The target is the ATP-dependent Clp protease adapter protein ClpS from Gammaproteobacteria.

Target sequence: MNDEIVIIKASHDDTLVTPKTADPIVQEPPRYRVVLLNDDYTPMDFVVEVLQKFFGKSQHDAVRIMLEVHHQGRGVAGIFTPDIAETKAAMVNDYSRANGHPLTAVTERDD

Starting nanobody (numbered sequentially, not by an antibody scheme): DVQLQASGGGSVQAGGSLRLSCVASQNILRFYQMGWYRQVPGSQRERVALIVRDKTFYAGSVEGRFTISRDNAKNSIYLQMNNLKPEDSAVYYCRAIRSREYWGQGTQVTVSS

Structure prediction before any mutation:
């Protein structure tokens, strides 16, 4: 699902909502951000590594997000469905602990 | 869900010592980053000490005086606080975090001049 209720724009018209949604209690799952939090102890290079390894960021994007974490206290690493976001946060936290760093990832609803 | 119970606070004269304890409801401390935080009324909660696997990290204001430790068999972490100063007076909270965070209810530490 993911977002295809796209209003497709503009000229359109056409809101292609099908009235036959088969189950009214089924809704698109909410999205969650995985957010990295600054801790003043984790090396900057490690944060870049984590962003590349677990979130597929290019080196340039990973450095930019790392600088946001450093300067703003937090940075968004990615946006996912709830189960995937939780798994990503746990993977980051487990990897950080295995390497002895207090880097923490948390999930937040992406409203 | 993890429940954390903090204890060991109390009143002490400056220069004294206290040991805080935090017991988790589940035997999973080794999977979580654990830590101690403190808060005085009207201020933000501040990080005091963290423990991650075998490594510890401290706020500069407490380094050399406070020691965080973990006992996985007792599912507990501790904060040994030595050479206490009046500015160490606060409510101390333990925290466990992996994909979500959990907090203890806090224990009051009061240090008199």
């Amino acid at each position: 699902m993911n977002d295809e209720i796209v209003i497709i724009k503009a000229s359109h018209d056409d809101t292609l909502v099908t009235p036959k949604t088969a189950d009214p209690i089924v809704q698109e799952p909410p999205r969650y951000r995985v957010v990295l939090l600054n801790d003043d102890y984790t090396p900057m290079d490690f944060v870049v590594e984590v962003l590349q390894k677990f979130f597929g960021k290019s080196q340039h994007d990973a450095v930019r997000i790392m600088l946001e974490v450093h300067h703003q206290g937090r940075g968004v690493a990615g946006i996912f469905t709830p189960d995937i976001a939780e798994t990503k946060a746990a993977m980051v936290n487990d990897y950080s602990r295995a390497n002895g760093h207090p880097l923490t990832a948390v999930t937040e609803r992406d409203d | 869900d993890v429940q954390l119970q903090a204890s060991g606070g109390g009143s002490v004269q400056a220069g004294g010592s206290l040991r805080l304890s935090c017991v988790a409801s589940q035997n999973i401390l080794r999977f979580y980053q654990m830590g101690w935080y403190r808060q005085v009324p009207g201020s933000q909660r501040e990080r005091v000490a963290l423990i991650v696997r075998d490594k510890t990290f401290y706020a500069g204001s407490v380094e050399g005086r406070f020691t965080i430790s973990r006992d996985n068999a007792k599912n507990s972490i501790y904060l040994q606080m030595n050479n206490l100063k009046p500015e160490d007076s606060a409510v101390y909270y333990c925290r466990a975090i992996r994909s979500r965070e959990y907090w203890g209810q806090g224990t009051q530490v009061t240090v008199s001049s």

All structures and effects described here are computed from models of the binding interface, not measured.

## Trial 1: position 58

What happens when p.Tyr58Lys puts a positive charge in the binder's CDR2?

Prediction: The edit is tolerated, with no real gain, and is not kept. Lys58 makes the same backbone hydrogen bond to target Tyr41 as the tyrosine does. A main-chain contact probably depends little on the side chain.

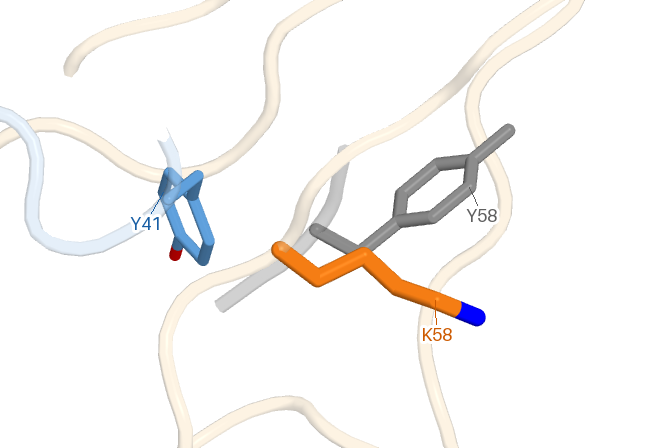
The p.Tyr58Lys edit near target Tyr41, with the old side chain in gray, the new one in orange and the target in blue. Each close-up shows one of several predicted models, with close polar atoms joined by dashes; the text counts only contacts that most of the models share.

## Trial 2: position 31

How does p.Phe31Tyr, which adds a hydroxyl in CDR1, fare?

Prediction: The modelled interaction is essentially unchanged, so Phe31 stays. Either residue forms a backbone hydrogen bond with Arg97 in the target's helix, and the hydroxyl finds no partner on the target.

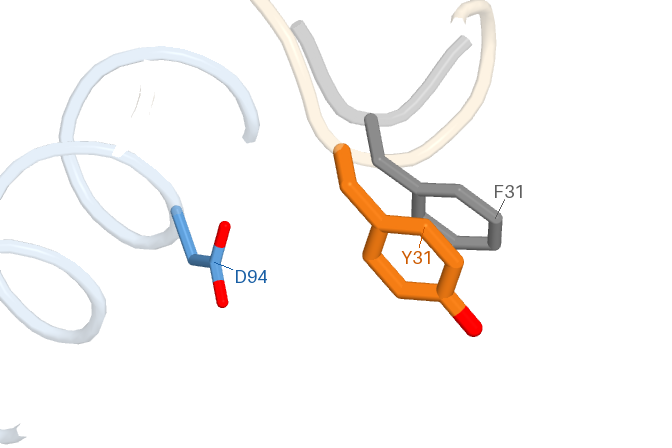
The p.Phe31Tyr edit beside target Asp94.

## Trial 3: position 97

What does p.Ile97Tyr do in CDR3?

Prediction: It is expected to impair binding and is dropped. Binder Ile97 packs against target Thr104 and has a backbone hydrogen bond with target Arg97. The tyrosine variant cannot be placed reliably on the target, perhaps because a long, flat ring fits poorly where a compact branched chain sits.

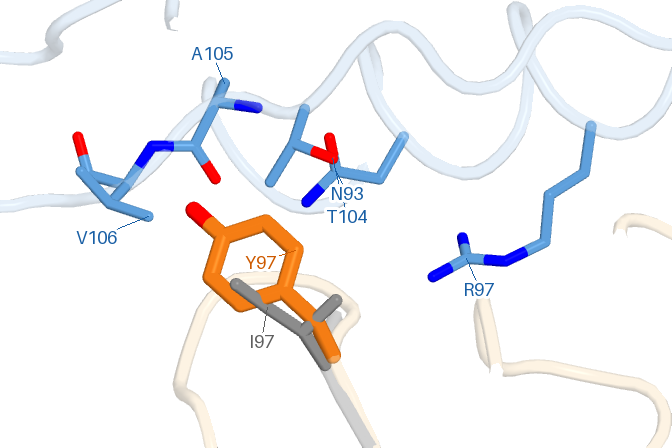
The p.Ile97Tyr variant laid onto the working design's pose, among target Asn93, Arg97, Thr104 and Val106.

## Trial 4: positions 30, 55 and 58

What follows from p.Arg30Gly/p.Lys55Asn/p.Tyr58Phe, spanning CDR1 and CDR2?

Prediction: The modelled interaction gets stronger, and this becomes the working design. Binder Arg30 only grazes target Arg97, and Gly30 has no lasting contact. Asn55 merely brushes target Gly100, where Lys55 packs, while Phe58 retains the backbone bond to target Tyr41.

Elsewhere, binder Tyr32 settles against target Asn93, Leu50 moves from target Pro102 to Tyr41, and Ser99 pairs backbone to backbone with the target's strand at Thr107. Binder Phe31 loses its bond to target Arg97, and Gln33 its packing on Pro102. This rearrangement may explain the gain, but no single edit can take the credit.

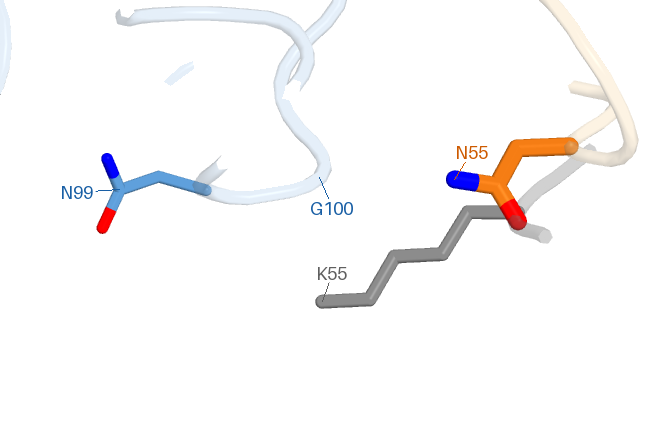
The p.Lys55Asn edit near target Asn99 and Gly100.

## Trial 5: position 59

What is the effect of p.Ala59Phe in CDR2?

Prediction: It greatly diminishes modelled binding and is discarded. Binder Ala59 has a backbone hydrogen bond with target Tyr41, whereas the variant has no trustworthy pose. Phenylalanine offers the same backbone groups, so that contact does not explain the loss.

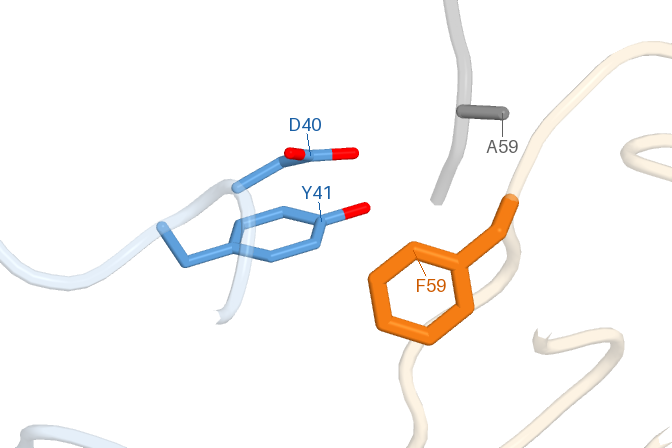
The p.Ala59Phe edit next to target Asp40 and Tyr41.

## Trial 6: position 101

What comes of shortening a CDR3 acid with p.Glu101Asp?

Prediction: The modelled interaction gets weaker, so Glu101 remains. Glutamate packs against Leu37 on a target strand, but aspartate only skims Leu37 and Val106. With one methylene fewer, it probably offers too little nonpolar surface to this hydrophobic patch while still carrying a charge.

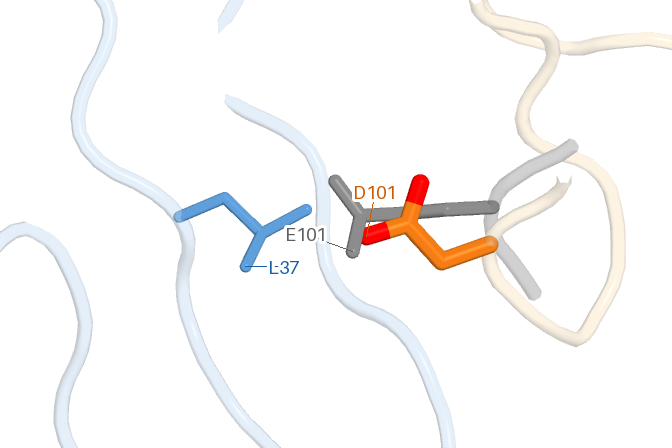
The p.Glu101Asp edit facing target Leu37.

## Trial 7: position 57

How does the design respond to p.Phe57Val in CDR2?

Prediction: The edit is expected to be severely damaging and is set aside. Binder Phe57 lies against both Tyr41 and Pro102, which belong to separate target loops. With valine, no dependable pose emerges. Aromatic rings pack well against tyrosine and proline, and valine is probably too short to bridge them.

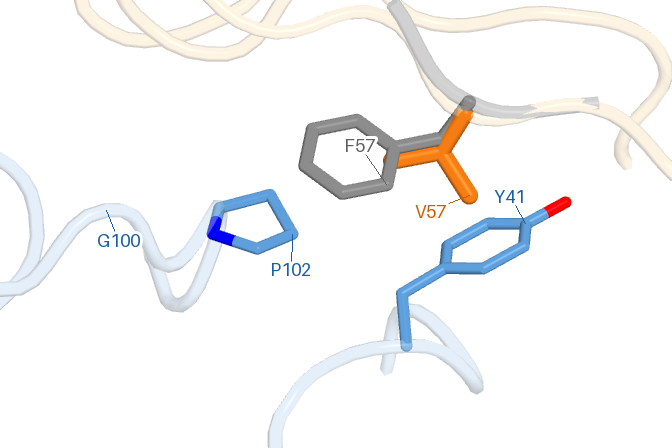
The p.Phe57Val variant overlaid on the working design's pose, with target Tyr41, Gly100 and Pro102.

## Trial 8: position 97

What changes when p.Ile97Leu moves a side-chain branch in CDR3?

Prediction: Modelled binding is impaired, and isoleucine stays. Leu97 still rests on target Thr104, but binder Tyr32 loses its contacts with target Asn93 and Arg97, and framework Arg47 loses its hydrogen bond to the backbone of target Asn38. New contacts from binder Val52 and Asn55 around target Gly100 apparently do not compensate. Isoleucine's particular shape may help seat the surrounding interface.

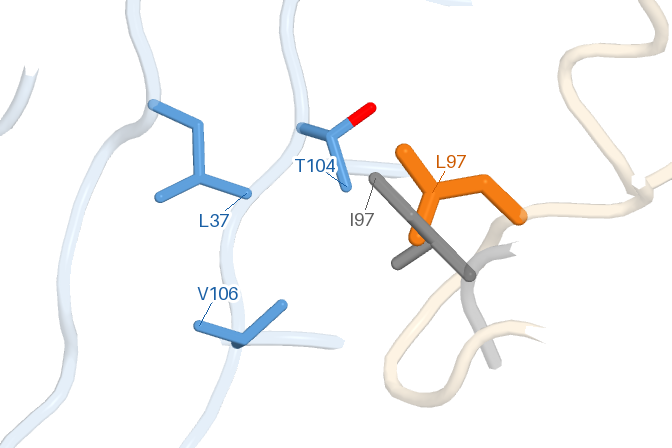
The p.Ile97Leu edit with target Leu37, Thr104 and Val106.

## Trial 9: positions 50, 59 and 99

Where does p.Leu50His/p.Ala59Tyr/p.Ser99Lys, across CDR2 and CDR3, leave the design?

Prediction: The modelled interaction gets much weaker, and none of the edits is kept. In the working design, Leu50 packs against target Tyr41, Ala59 bonds to the same residue through its backbone, and Ser99 pairs with the backbone of target Thr107. The variant's placement is too uncertain to show which edit disrupts what.

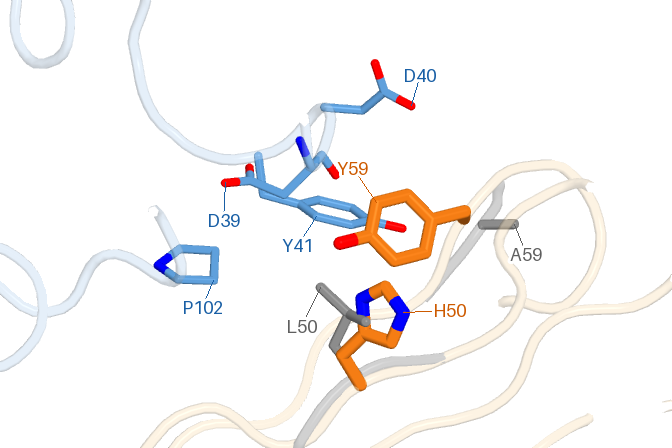
The p.Leu50His/p.Ala59Tyr edits superposed on the working design's pose, near target Asp39, Asp40, Tyr41 and Pro102.

## Trial 10: positions 33, 53 and 58

What does p.Gln33Ile/p.Arg53Ala/p.Phe58Tyr do across CDR1 and CDR2?

Prediction: It is expected to impair binding severely and is rejected. Binder Gln33 hydrogen-bonds to target Thr104 and the backbone of Pro102, Arg53 leans on target Arg97, and Phe58 has its backbone bond to target Tyr41. The variant yields no reliable pose. Isoleucine cannot make glutamine's side-chain bonds and alanine lacks arginine's reach, so either might contribute.

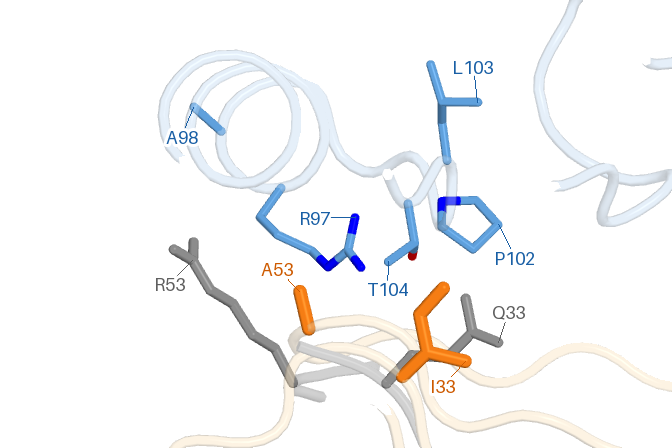
The p.Gln33Ile/p.Arg53Ala edits laid onto the working design's pose, beside target Arg97, Ala98, Pro102 and Thr104.

## Trial 11: position 101

What happens when p.Glu101Ile replaces a CDR3 acid with a hydrocarbon?

Prediction: The edit boosts modelled binding greatly and enters the working design. Both side chains pack against target Leu37, so the difference seems to lie in their chemistry. Isoleucine can cover this nonpolar surface without the cost of pulling a carboxylate away from water, which also fits the weaker prediction for aspartate.

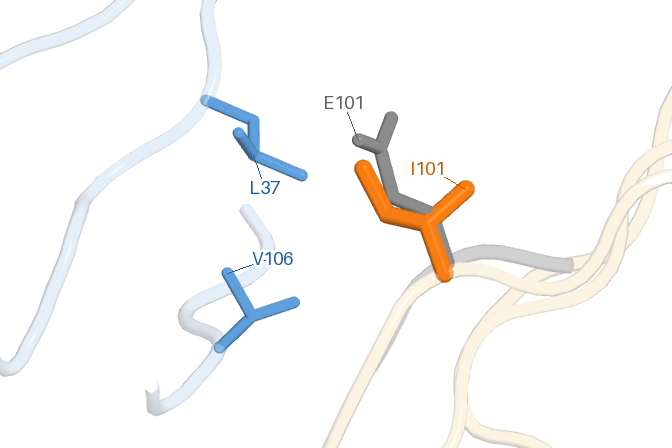
The p.Glu101Ile edit by target Leu37 and Val106.

## Trial 12: position 52

What is the effect of p.Val52Thr, which swaps a methyl for a hydroxyl in CDR2?

Prediction: It is expected to be advantageous and joins the working design. Thr52 packs against target Arg97 and Pro102 just as valine does, while binder Arg53 stops packing against target Arg97. A similarly shaped but more polar residue may suit this partly polar site, though no new hydrogen bond to the target accounts for the gain.

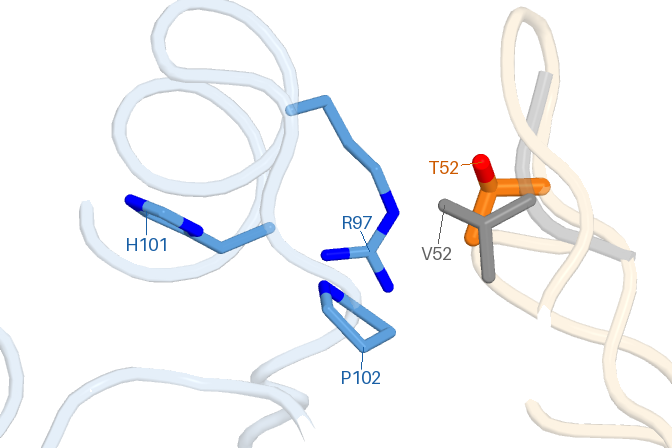
The p.Val52Thr edit among target Arg97, His101 and Pro102.

## Trial 13: position 50

How does p.Leu50Ile fare in CDR2?

Prediction: Modelled binding holds steady, and Leu50 is retained. Isoleucine keeps the packing against target Tyr41 and also reaches Pro102, without a net benefit. Either branched hydrophobic side chain seems able to fill this space.

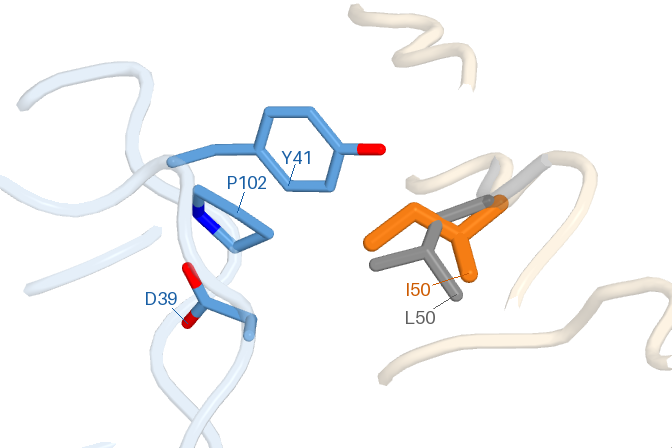
The p.Leu50Ile edit with target Asp39, Tyr41 and Pro102.

## Trial 14: position 33

What follows from p.Gln33Asp in CDR1?

Prediction: The modelled interaction gets far weaker, so Gln33 stays. Its hydrogen bonds to target Thr104 and the Pro102 backbone give way to an unreliable pose. Aspartate is shorter, charged and unable to donate a hydrogen bond to a backbone carbonyl. Isoleucine, tried earlier in combination, also lacks a side-chain donor, suggesting that the amide matters.

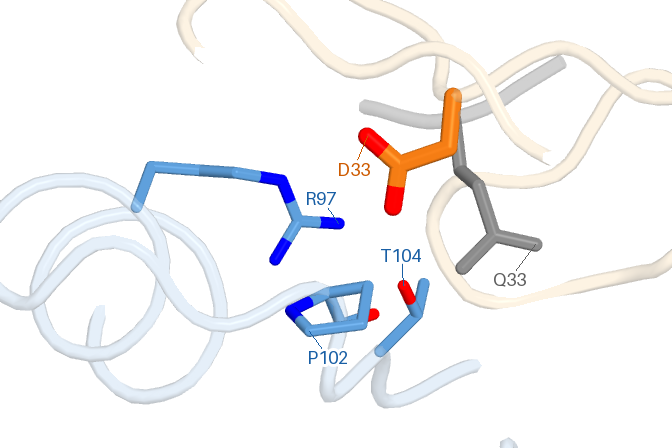
The p.Gln33Asp variant overlaid on the working design's pose, near target Arg97, Pro102 and Thr104.

## Trial 15: position 58

What does restoring the original CDR2 residue with p.Phe58Tyr do?

Prediction: It makes little difference to modelled binding, and Phe58 remains. The backbone bond to target Tyr41 persists with either ring. This suggests that the gain in trial 4 owes more to position 30 or 55, and the loss in trial 10 to position 33 or 53.

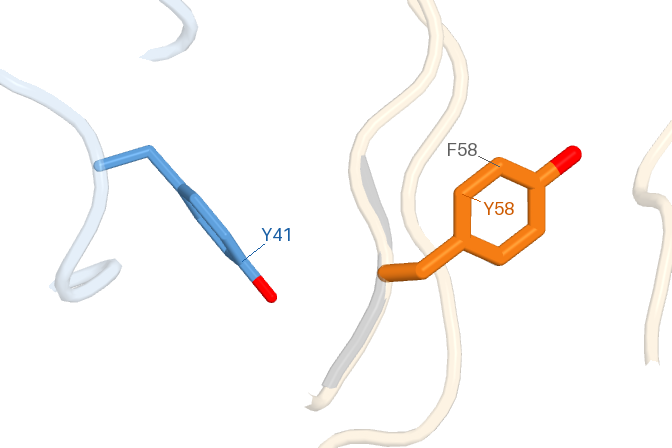
The p.Phe58Tyr edit beside target Tyr41.

## Trial 16: positions 32, 52 and 57

How does the design respond to p.Tyr32Arg/p.Thr52Val/p.Phe57Tyr in CDR1 and CDR2?

Prediction: The combination is expected to be highly damaging and is dropped. Arg32 keeps the backbone bond to target Arg97 but trades tyrosine's packing on Asn93 for a salt bridge with Glu86, packing on Thr104 and a hydrogen bond to the Ala105 backbone. Binder Val52 keeps threonine's contacts, and Tyr57 keeps phenylalanine's while adding a bond to the backbone of target Gly100. Binder Arg53 returns to target Arg97, and Arg47 stops packing against target Tyr41.

Reversing p.Val52Thr probably costs something, but the contacts do not explain so large a loss. Added polar bonds need not mean a better prediction.

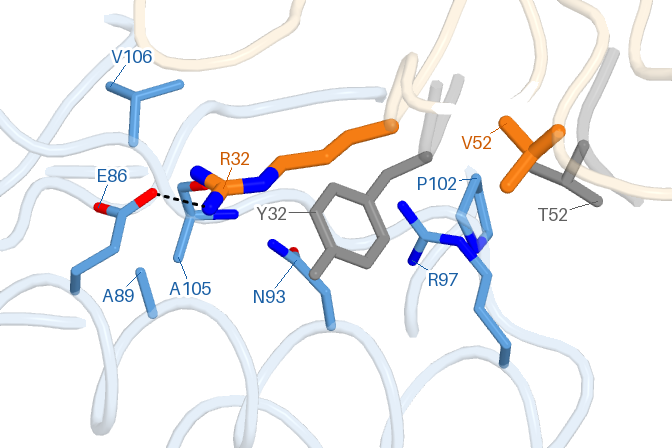
The p.Tyr32Arg/p.Thr52Val edits with target Glu86, Asn93, Arg97, Pro102 and Ala105.

## Trial 17: positions 58, 98 and 101

What comes of p.Phe58Trp/p.Arg98Lys/p.Ile101Met in CDR2 and CDR3?

Prediction: The set diminishes modelled binding and is not adopted. Trp58 preserves the backbone bond to target Tyr41, Lys98 grazes target Asn93 where arginine grazes Ala105, and Met101 still packs against target Leu37. Flexible methionine may fit less snugly than isoleucine, but these similar contacts single out no cause.

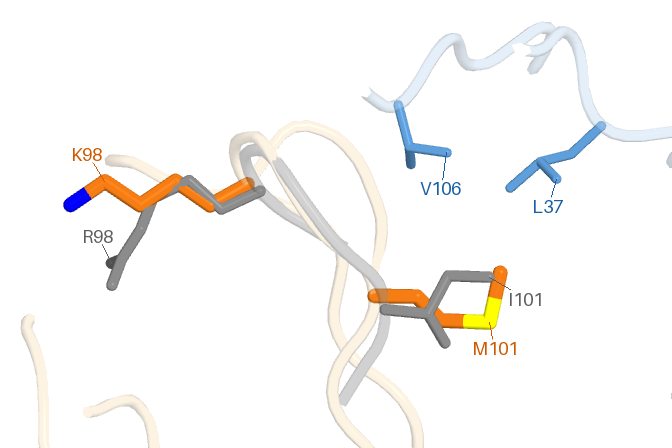
The p.Arg98Lys/p.Ile101Met edits near target Leu37 and Val106.

## Trial 18: position 59

What does p.Ala59Tyr do on its own in CDR2?

Prediction: It is tolerated without a clear gain, so Ala59 stays. In place of alanine's backbone bond to target Tyr41, tyrosine packs against Asp39 and Tyr41 and hydrogen-bonds to the Asp39 backbone. Meanwhile binder Arg47 loses its own bond to that backbone, and both Arg47 and Leu50 stop packing on target Tyr41, so gains and losses may cancel.

A ring can evidently fit here. Phenylalanine may fare worse for lack of the hydroxyl, although it is tested in an earlier design, and the loss in trial 9 probably involves position 50 or 99.

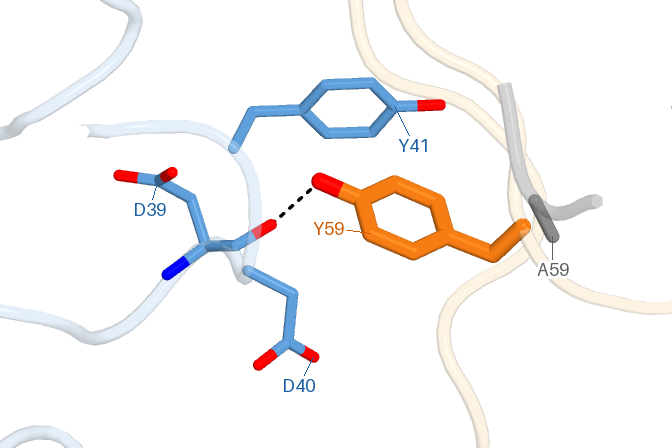
The p.Ala59Tyr edit by target Asp39, Asp40 and Tyr41.

## The resulting design

The best design overall comes from trial 12 and carries p.Arg30Gly/p.Val52Thr/p.Lys55Asn/p.Tyr58Phe/p.Glu101Ile. It is predicted to bind far better than the starting nanobody, with a confidently modelled interface.

Final sequence: DVQLQASGGGSVQAGGSLRLSCVASQNILGFYQMGWYRQVPGSQRERVALITRDNTFFAGSVEGRFTISRDNAKNSIYLQMNNLKPEDSAVYYCRAIRSRIYWGQGTQVTVSS

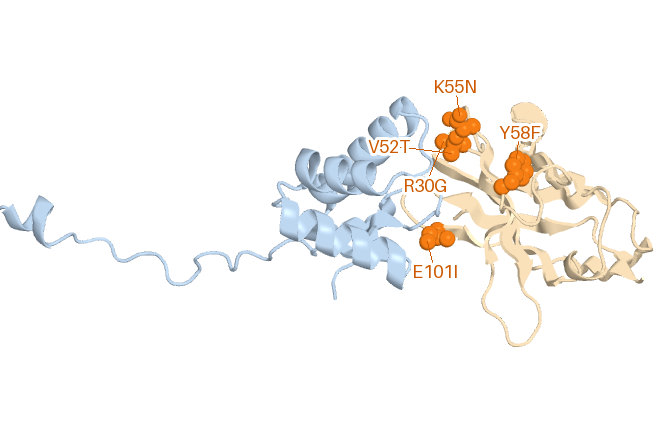
The whole final complex, with the target in pale blue, the binder in pale orange and side chains that differ from the start as orange spheres.

## What ClpS wants from a binder

Along the target's strands, the predictions favor a hydrophobic residue at binder position 101 against Leu37, with isoleucine the best tried. Binder Ser99 adds backbone pairing with target Thr107. Nearby, binder position 97 prefers isoleucine against target Thr104.

Around target Tyr41 and Pro102, they favor an aromatic ring at binder position 57, leucine or isoleucine at 50, and threonine at 52, which also meets target Arg97. Binder Gln33 supplies an amide for target Thr104 and the Pro102 backbone. Position 58 works through its backbone and accepts lysine, tyrosine or phenylalanine, while 59 accepts alanine or tyrosine.

The best model also places binder Tyr32 against the target's helix at Asn93 and Arg97. Framework Arg47, never edited, forms a salt bridge with target Asp40 and hydrogen bonds to the backbone of Asn38 and Asp39.

In the binder, the predictions argue against an acid at 33 or 101, valine at 57, phenylalanine at 59, and leucine or tyrosine at 97. Overall, they favor side chains matched in shape and polarity to their patch of ClpS over simply adding contacts.